Researcher: The target is a GspB C-terminal domain-containing type II secretion protein from Betaproteobacteria.

Target sequence: MPTFSELPVPIQQEIPSLSISAHAYSPVPRERLVGINDRVLREGAEAAPGLVLEQITPEGMIMSYKGYRFRRGVR

Starting nanobody: QVQLQESGGGLVQAGGSLRLSCAGSGRLSDFFMVAWFRQAPGKEREFVSSIFRESGYPVYRDSVKGRFTIARDNAANAVYLQMNSLKPEDTAVYYCAALDDGGEHFYWGQGTQVTVSS

Modeller: Nothing here is measured; all structures and effects on binding are computed predictions.

Researcher: Numbering each chain sequentially, the first step makes the binder substitutions M33->L in CDR1 and H105->Y in CDR3. Gain, loss or no change?

Modeller: A predicted gain, so this becomes the parent sequence. Binder H105 hydrogen-bonds to the backbone of target D38, whereas tyrosine lies against target R39, and aromatic rings pair well with arginine. Binder position 33 loses most of its contact with target L33, while binder E54 gains a backbone hydrogen bond to target E31. Neither substitution can take sole credit.

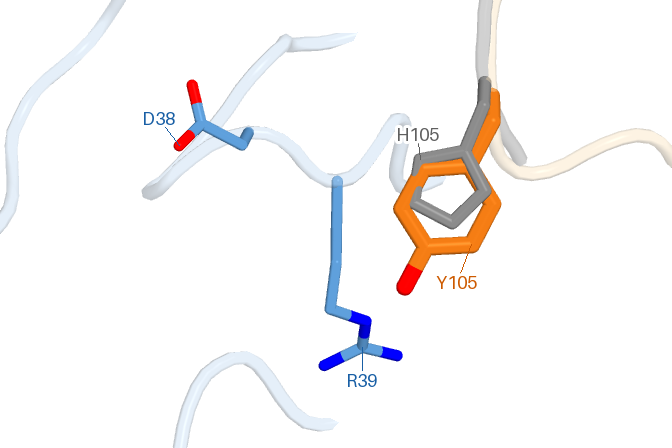
H105->Y beside target D38 and R39, with the old side chain gray, the new one orange and target residues blue. Only one of the repeated predictions is pictured each time, with dashes for its possible hydrogen bonds; some don't hold up in repeat predictions, and the text doesn't count them.

Researcher: Is R53->K in CDR2 with F106->R in CDR3 an upgrade or a downgrade?

Modeller: A large predicted downgrade. In the parent sequence, F106 rests against target V40 and R53 only grazes target E31. The variant cannot be placed reliably, so its contacts are unknown. Putting a charge against valine is a plausible cause, though not an isolated one.

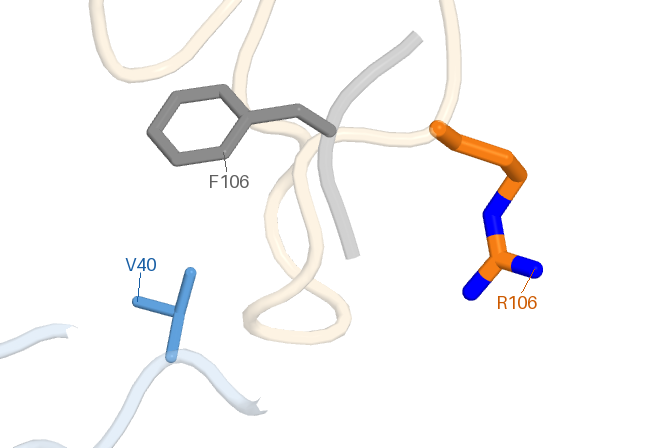
F106->R overlaid on the parent's pose, near target V40.

Researcher: Does binding rise after F32->W in CDR1 and F52->D in CDR2?

Modeller: No, predicted binding falls sharply. Binder F32 contacts target R30 and E31, and binder F52 covers target A24, S26 and E31. No dependable pose emerges for the variant. Aspartate may be repelled by that glutamate, and tryptophan may be too bulky.

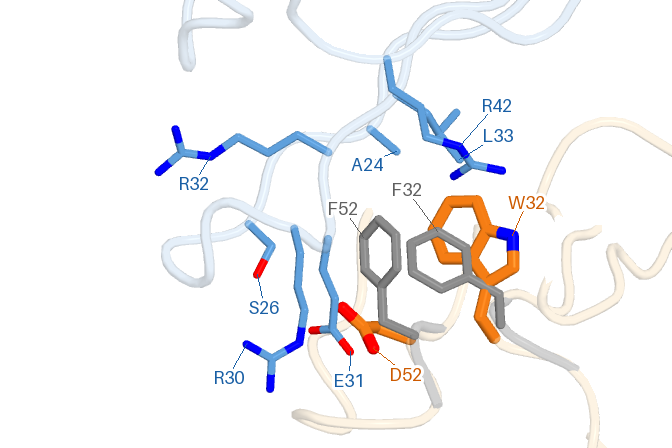
F52->D and F32->W overlaid on the parent's pose, with target residues including A24, S26, R30 and E31.

Researcher: Would V59->I in CDR2 loosen the binder's grip?

Modeller: Yes, its modelled grip loosens. Both side chains touch target A24, so the extra carbon finds no new partner. Meanwhile, binder F52 loses target S26, and binder E54 loses its backbone hydrogen bond to target E31, suggesting that the loop shifts.

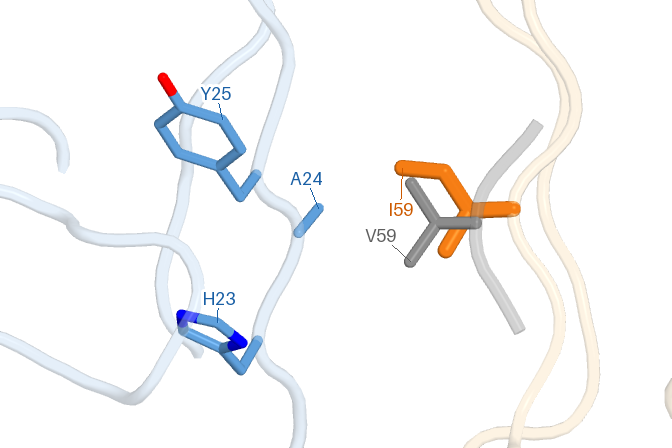
V59->I beside target H23, A24 and Y25.

Researcher: True or false: V59->F strengthens binding.

Modeller: True, predicted binding improves, and this becomes the parent sequence. Valine reaches only target A24, but phenylalanine spans H23, A24 and Y25. Binder framework residue F47 also gains target H23 and A24, and binder L33 settles against target L33. The broader packing apparently outweighs lost polar links to target E31, R39 and R42.

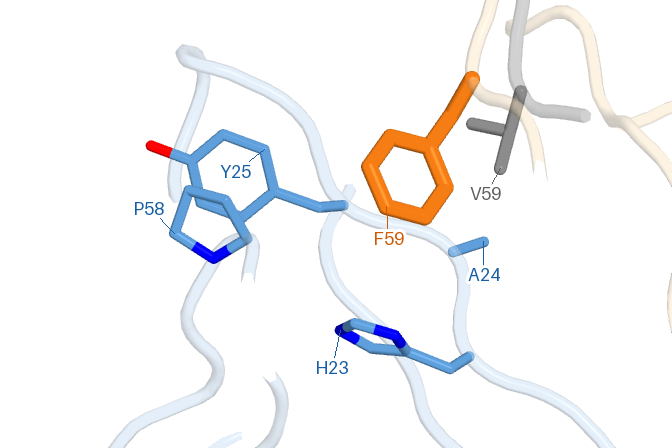
V59->F beside target H23, A24, Y25 and P58.

Researcher: Gain, loss or no change from S55->Y in CDR2 with G103->L in CDR3?

Modeller: A large predicted loss. Binder S55 hydrogen-bonds to target E31 through both backbone and side chain; tyrosine trades those bonds for contact with target V28. Leucine loses glycine's faint contact with target V40 and R42. The missing hydrogen bonds seem the likelier cause.

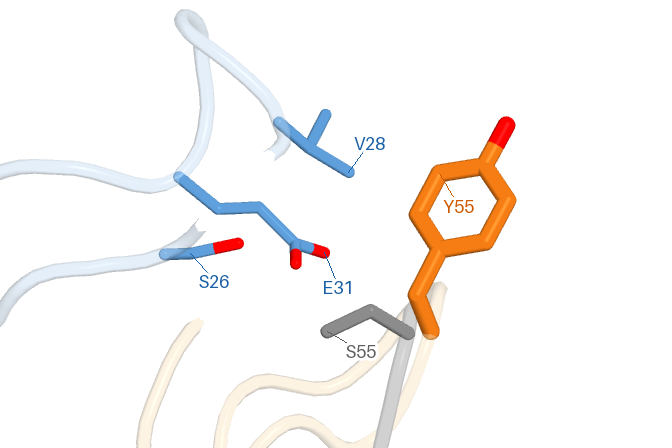
S55->Y beside target S26, V28 and E31.

Researcher: Is L99->Y with Y105->E, both in CDR3, an upgrade or a downgrade?

Modeller: Neither; it is a predicted sideways move, and the parent sequence stays. Binder Y99 keeps leucine's contact with target V40 and adds target L33. However, binder E105 lets go of target R39, and binder E104 loses its backbone bond to target V40. Gains and losses may cancel.

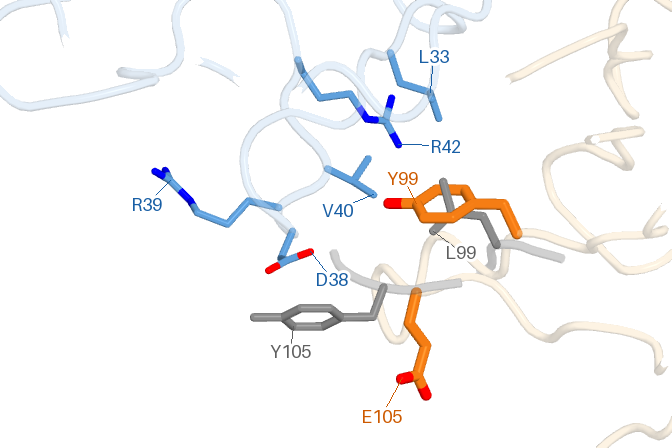
L99->Y and Y105->E with target L33, D38, R39, V40 and R42.

Researcher: Does binding rise after Y57->W and F59->W in CDR2?

Modeller: No, it falls in the prediction. Binder W57 keeps target S26 and P27 but loses Y25. Binder W59 retains phenylalanine's partners, adding target P58 and a hydrogen bond to the backbone of target H23. Yet binder L33, F47 and F52 each lose packing, so the larger rings may displace their neighbours.

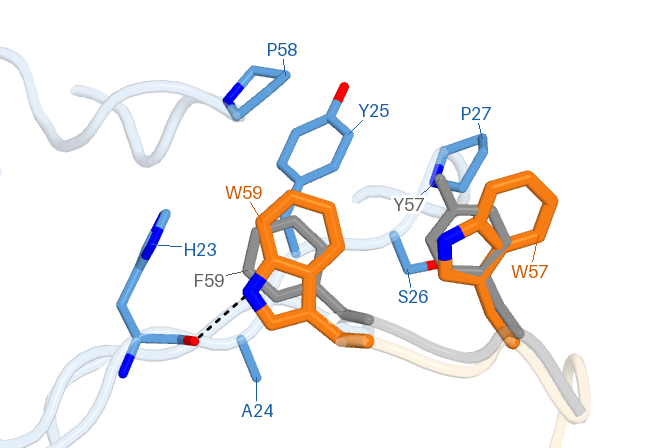
F59->W and Y57->W with target H23 through P27, and P58.

Researcher: Would S50->N in CDR2 with G102->V in CDR3 cost any grip?

Modeller: No, the expected grip stays about the same, and neither is kept. Before and after, binder position 50 only brushes target A24, as position 102 does target R42. Elsewhere, binder F32 gains packing while binder L33, F47 and L99 lose some, with no evident net cost.

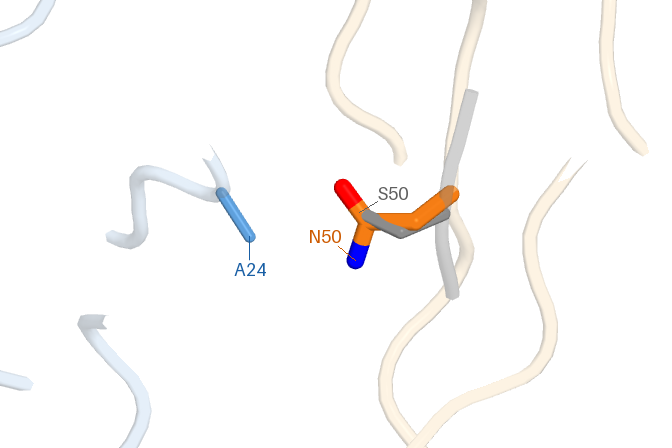
S50->N beside target A24.

Researcher: True or false: D101->E in CDR3 strengthens binding.

Modeller: False; predicted binding is essentially unchanged, so the parent sequence stands. Neither acid holds a steady contact with the target, which probably explains the tolerance, although binder F32 loses target R42.

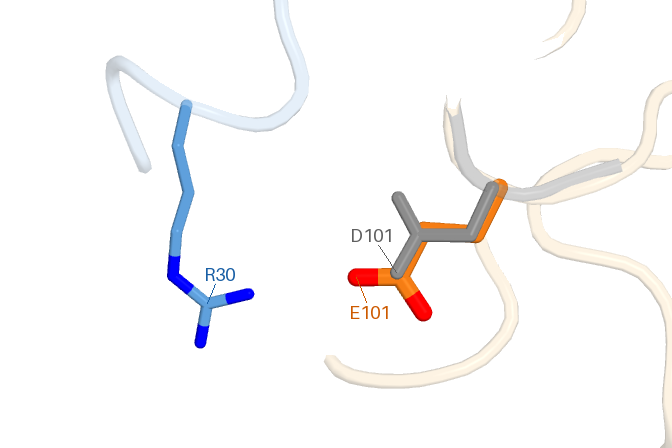
D101->E with target R30.

Researcher: Gain, loss or no change from F52->L alone?

Modeller: A large predicted loss. Binder F52 lies across target A24, Y25, S26 and E31, and the leucine variant has no trustworthy placement. Hydrophobicity alone seems insufficient here; the site probably needs the broad, flat ring.

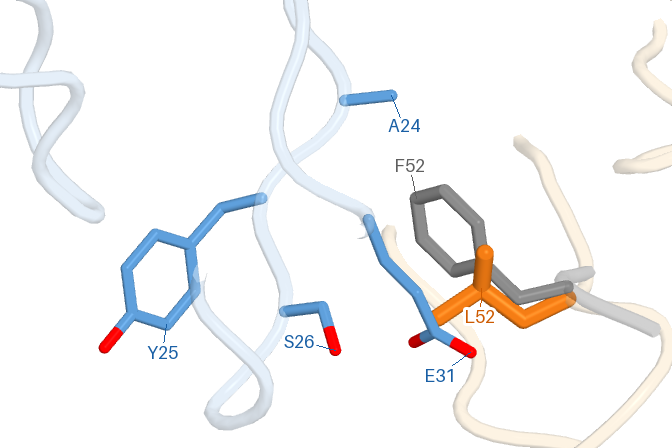
F52->L overlaid on the parent's pose, with target A24, Y25, S26 and E31.

Researcher: Does binding rise after S55->R?

Modeller: No, computed binding falls steeply, and the pose becomes uncertain. Arginine might look like a good partner for target E31, but binder S55 already hydrogen-bonds to it at close range. A long side chain probably cannot preserve that geometry.

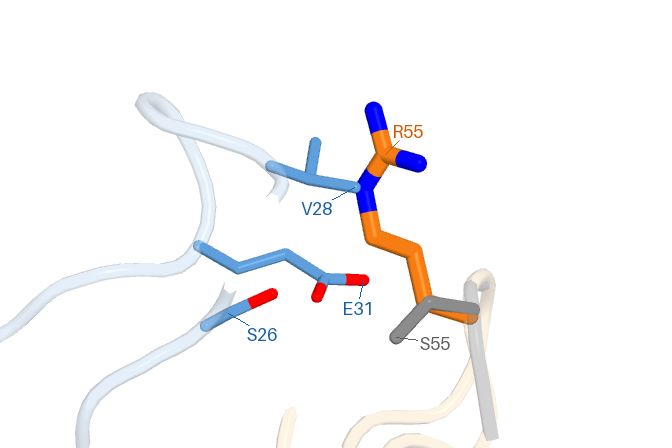
S55->R overlaid on the parent's pose, with target S26, V28 and E31.

Researcher: Would a variant with F59->V and Y105->K lose grip?

Modeller: Yes, its predicted grip loosens greatly. Valine keeps target A24 but gives up H23 and Y25. Lysine leaves target R39, perhaps through charge repulsion, and merely skims V40. Binder F32, L33 and F47 lose contacts too. Either substitution could contribute.

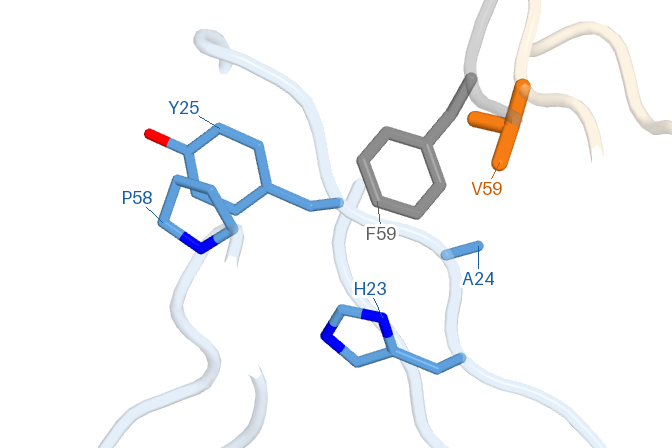
F59->V beside target H23, A24, Y25 and P58.

Researcher: True or false: V34->I in CDR1 with E54->D in CDR2 strengthens binding.

Modeller: True, modelled binding improves, and both enter the parent sequence. Binder D54 forms a salt bridge with target R30, which E54 makes in the starting design but lacks just before this step. Both acids sit near the like charge of target E31. The bridge may explain the gain, but position 34, without steady target contact either way, could help indirectly.

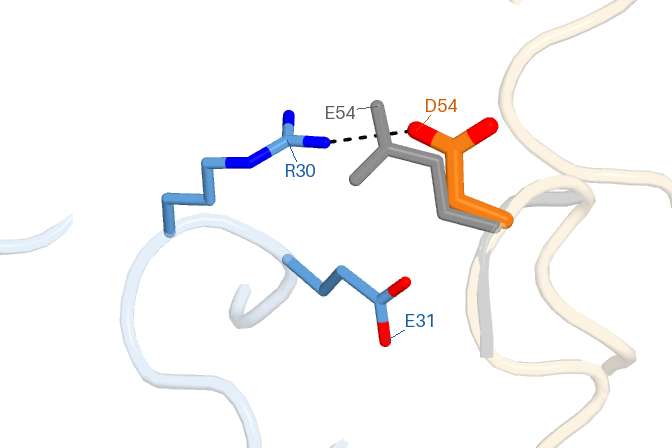
E54->D beside target R30 and E31.

Researcher: Gain, loss or no change from S55->R with G103->N?

Modeller: A large predicted loss, with no reliable pose. Binder G103 has only glancing contact with target V40 and R42, whereas binder S55 bonds to target E31. Since S55->R is already damaging alone, it probably suffices to explain this.

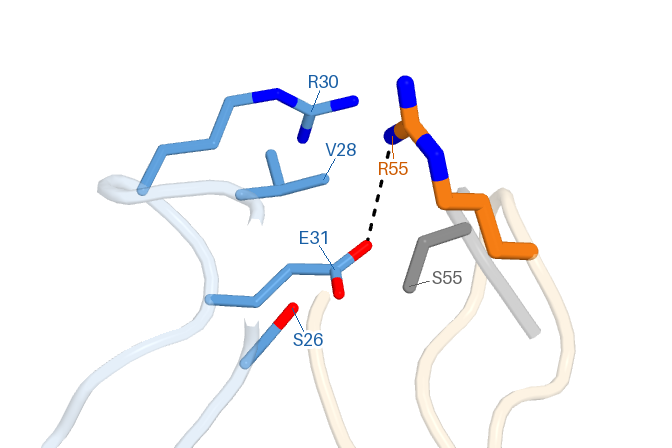
S55->R with target S26, V28, R30 and E31.

Researcher: Is D100->R with G103->Y, both in CDR3, an upgrade or a downgrade?

Modeller: Neither, by prediction, and the pair is not carried forward. Binder position 100 loses a marginal contact with target R42, and Y103 only grazes target V40. These positions seem peripheral enough to accept big chemical changes.

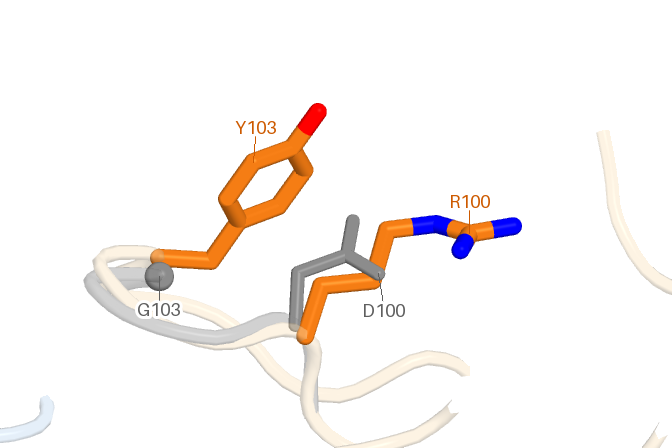
G103->Y and D100->R, with no target residue close enough to draw.

Researcher: Does binding rise after F59->I with E104->G in CDR3?

Modeller: No, it is predicted to fall a long way. Isoleucine retains only target A24, and binder L33 and F47 lose packing. Glycine preserves the backbone-to-backbone hydrogen bond with target V40. That points toward the missing ring, although glycine's flexibility could also cost something.

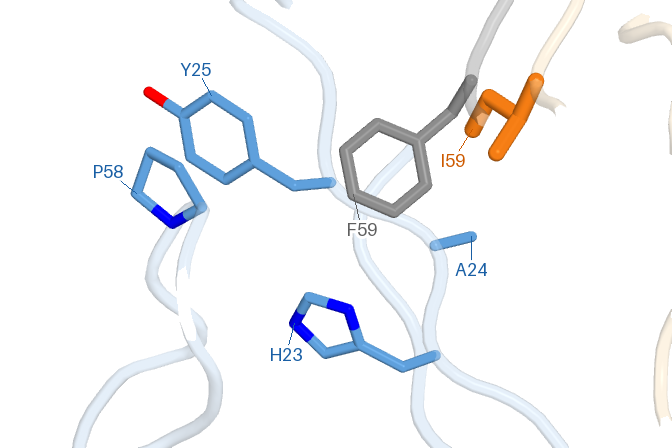
F59->I beside target H23, A24, Y25 and P58.

Researcher: Would D54->K with E104->D loosen the grip?

Modeller: Yes, the computed grip loosens. Lysine forfeits the salt bridge to target R30 and hardly reaches target E31, despite their opposite charges. Binder D104 keeps the backbone bond to target V40, so the charge reversal is the likelier cause.

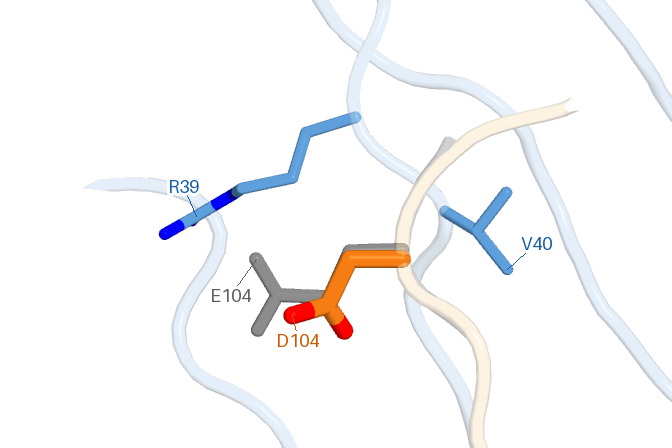
E104->D beside target R39 and V40.

Researcher: True or false: F59->V with Y105->I strengthens binding.

Modeller: False; predicted binding gets much weaker. Valine again gives up target H23 and Y25, and binder L33 and F47 lose packing. Isoleucine exchanges tyrosine's contact with target R39 for a light touch on V40. Both aliphatic replacements appear to cover less of the target than the rings do.

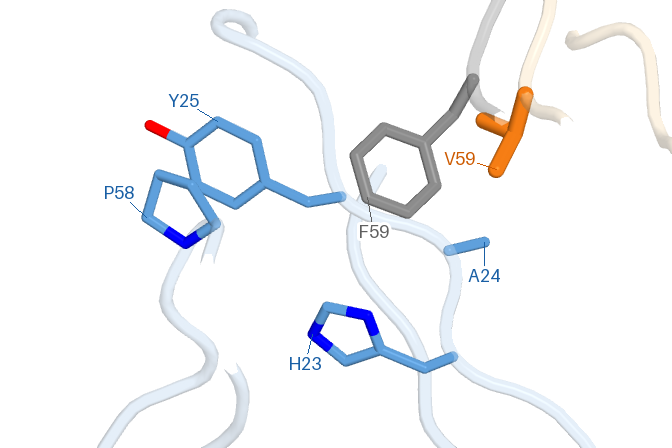
F59->V with target H23, A24, Y25 and P58.

Researcher: Which design comes out best overall?

Modeller: The one carrying M33->L, V34->I, E54->D, V59->F and H105->Y. It is predicted to bind far better than the start, with a confidently modelled interface.

Final sequence: QVQLQESGGGLVQAGGSLRLSCAGSGRLSDFFLIAWFRQAPGKEREFVSSIFRDSGYPFYRDSVKGRFTIARDNAANAVYLQMNSLKPEDTAVYYCAALDDGGEYFYWGQGTQVTVSS

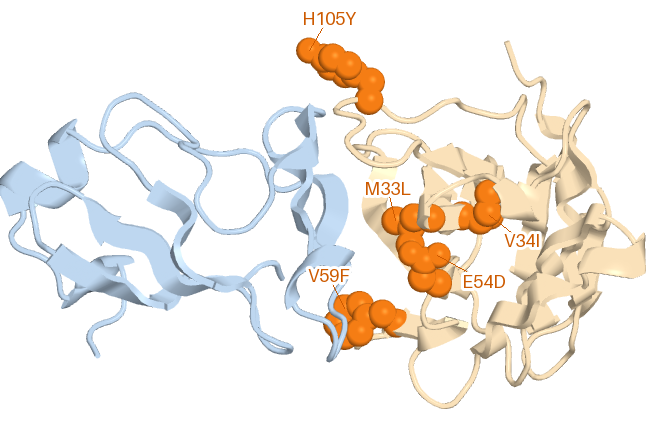
The final complex, with the target pale blue, the binder pale orange and side chains that differ from the start as orange spheres.

Researcher: What does this target want from a binder?

Modeller: The predictions favor aromatic coverage of target A22 through P27, supplied by binder F37, F47, F52, Y57 and F59. Single substitutions support phenylalanine at 52 and 59, and a small hydrogen-bonding serine at 55, facing target E31.

Paired substitutions suggest, less firmly, aspartate at binder 54 for target R30, tyrosine at 105 for target R39, and phenylalanine at 106 for target V40. That valine also meets binder L99 and the backbone of position 104, whose hydrogen bond survives different side chains. Binder positions 100 to 102 look tolerant but offer no predicted gain.

The predictions argue against bulky residues at binder 55, branched aliphatic residues at 52 or 59, tryptophans at 57 and 59 together, and probably positive charge at 54 or 106.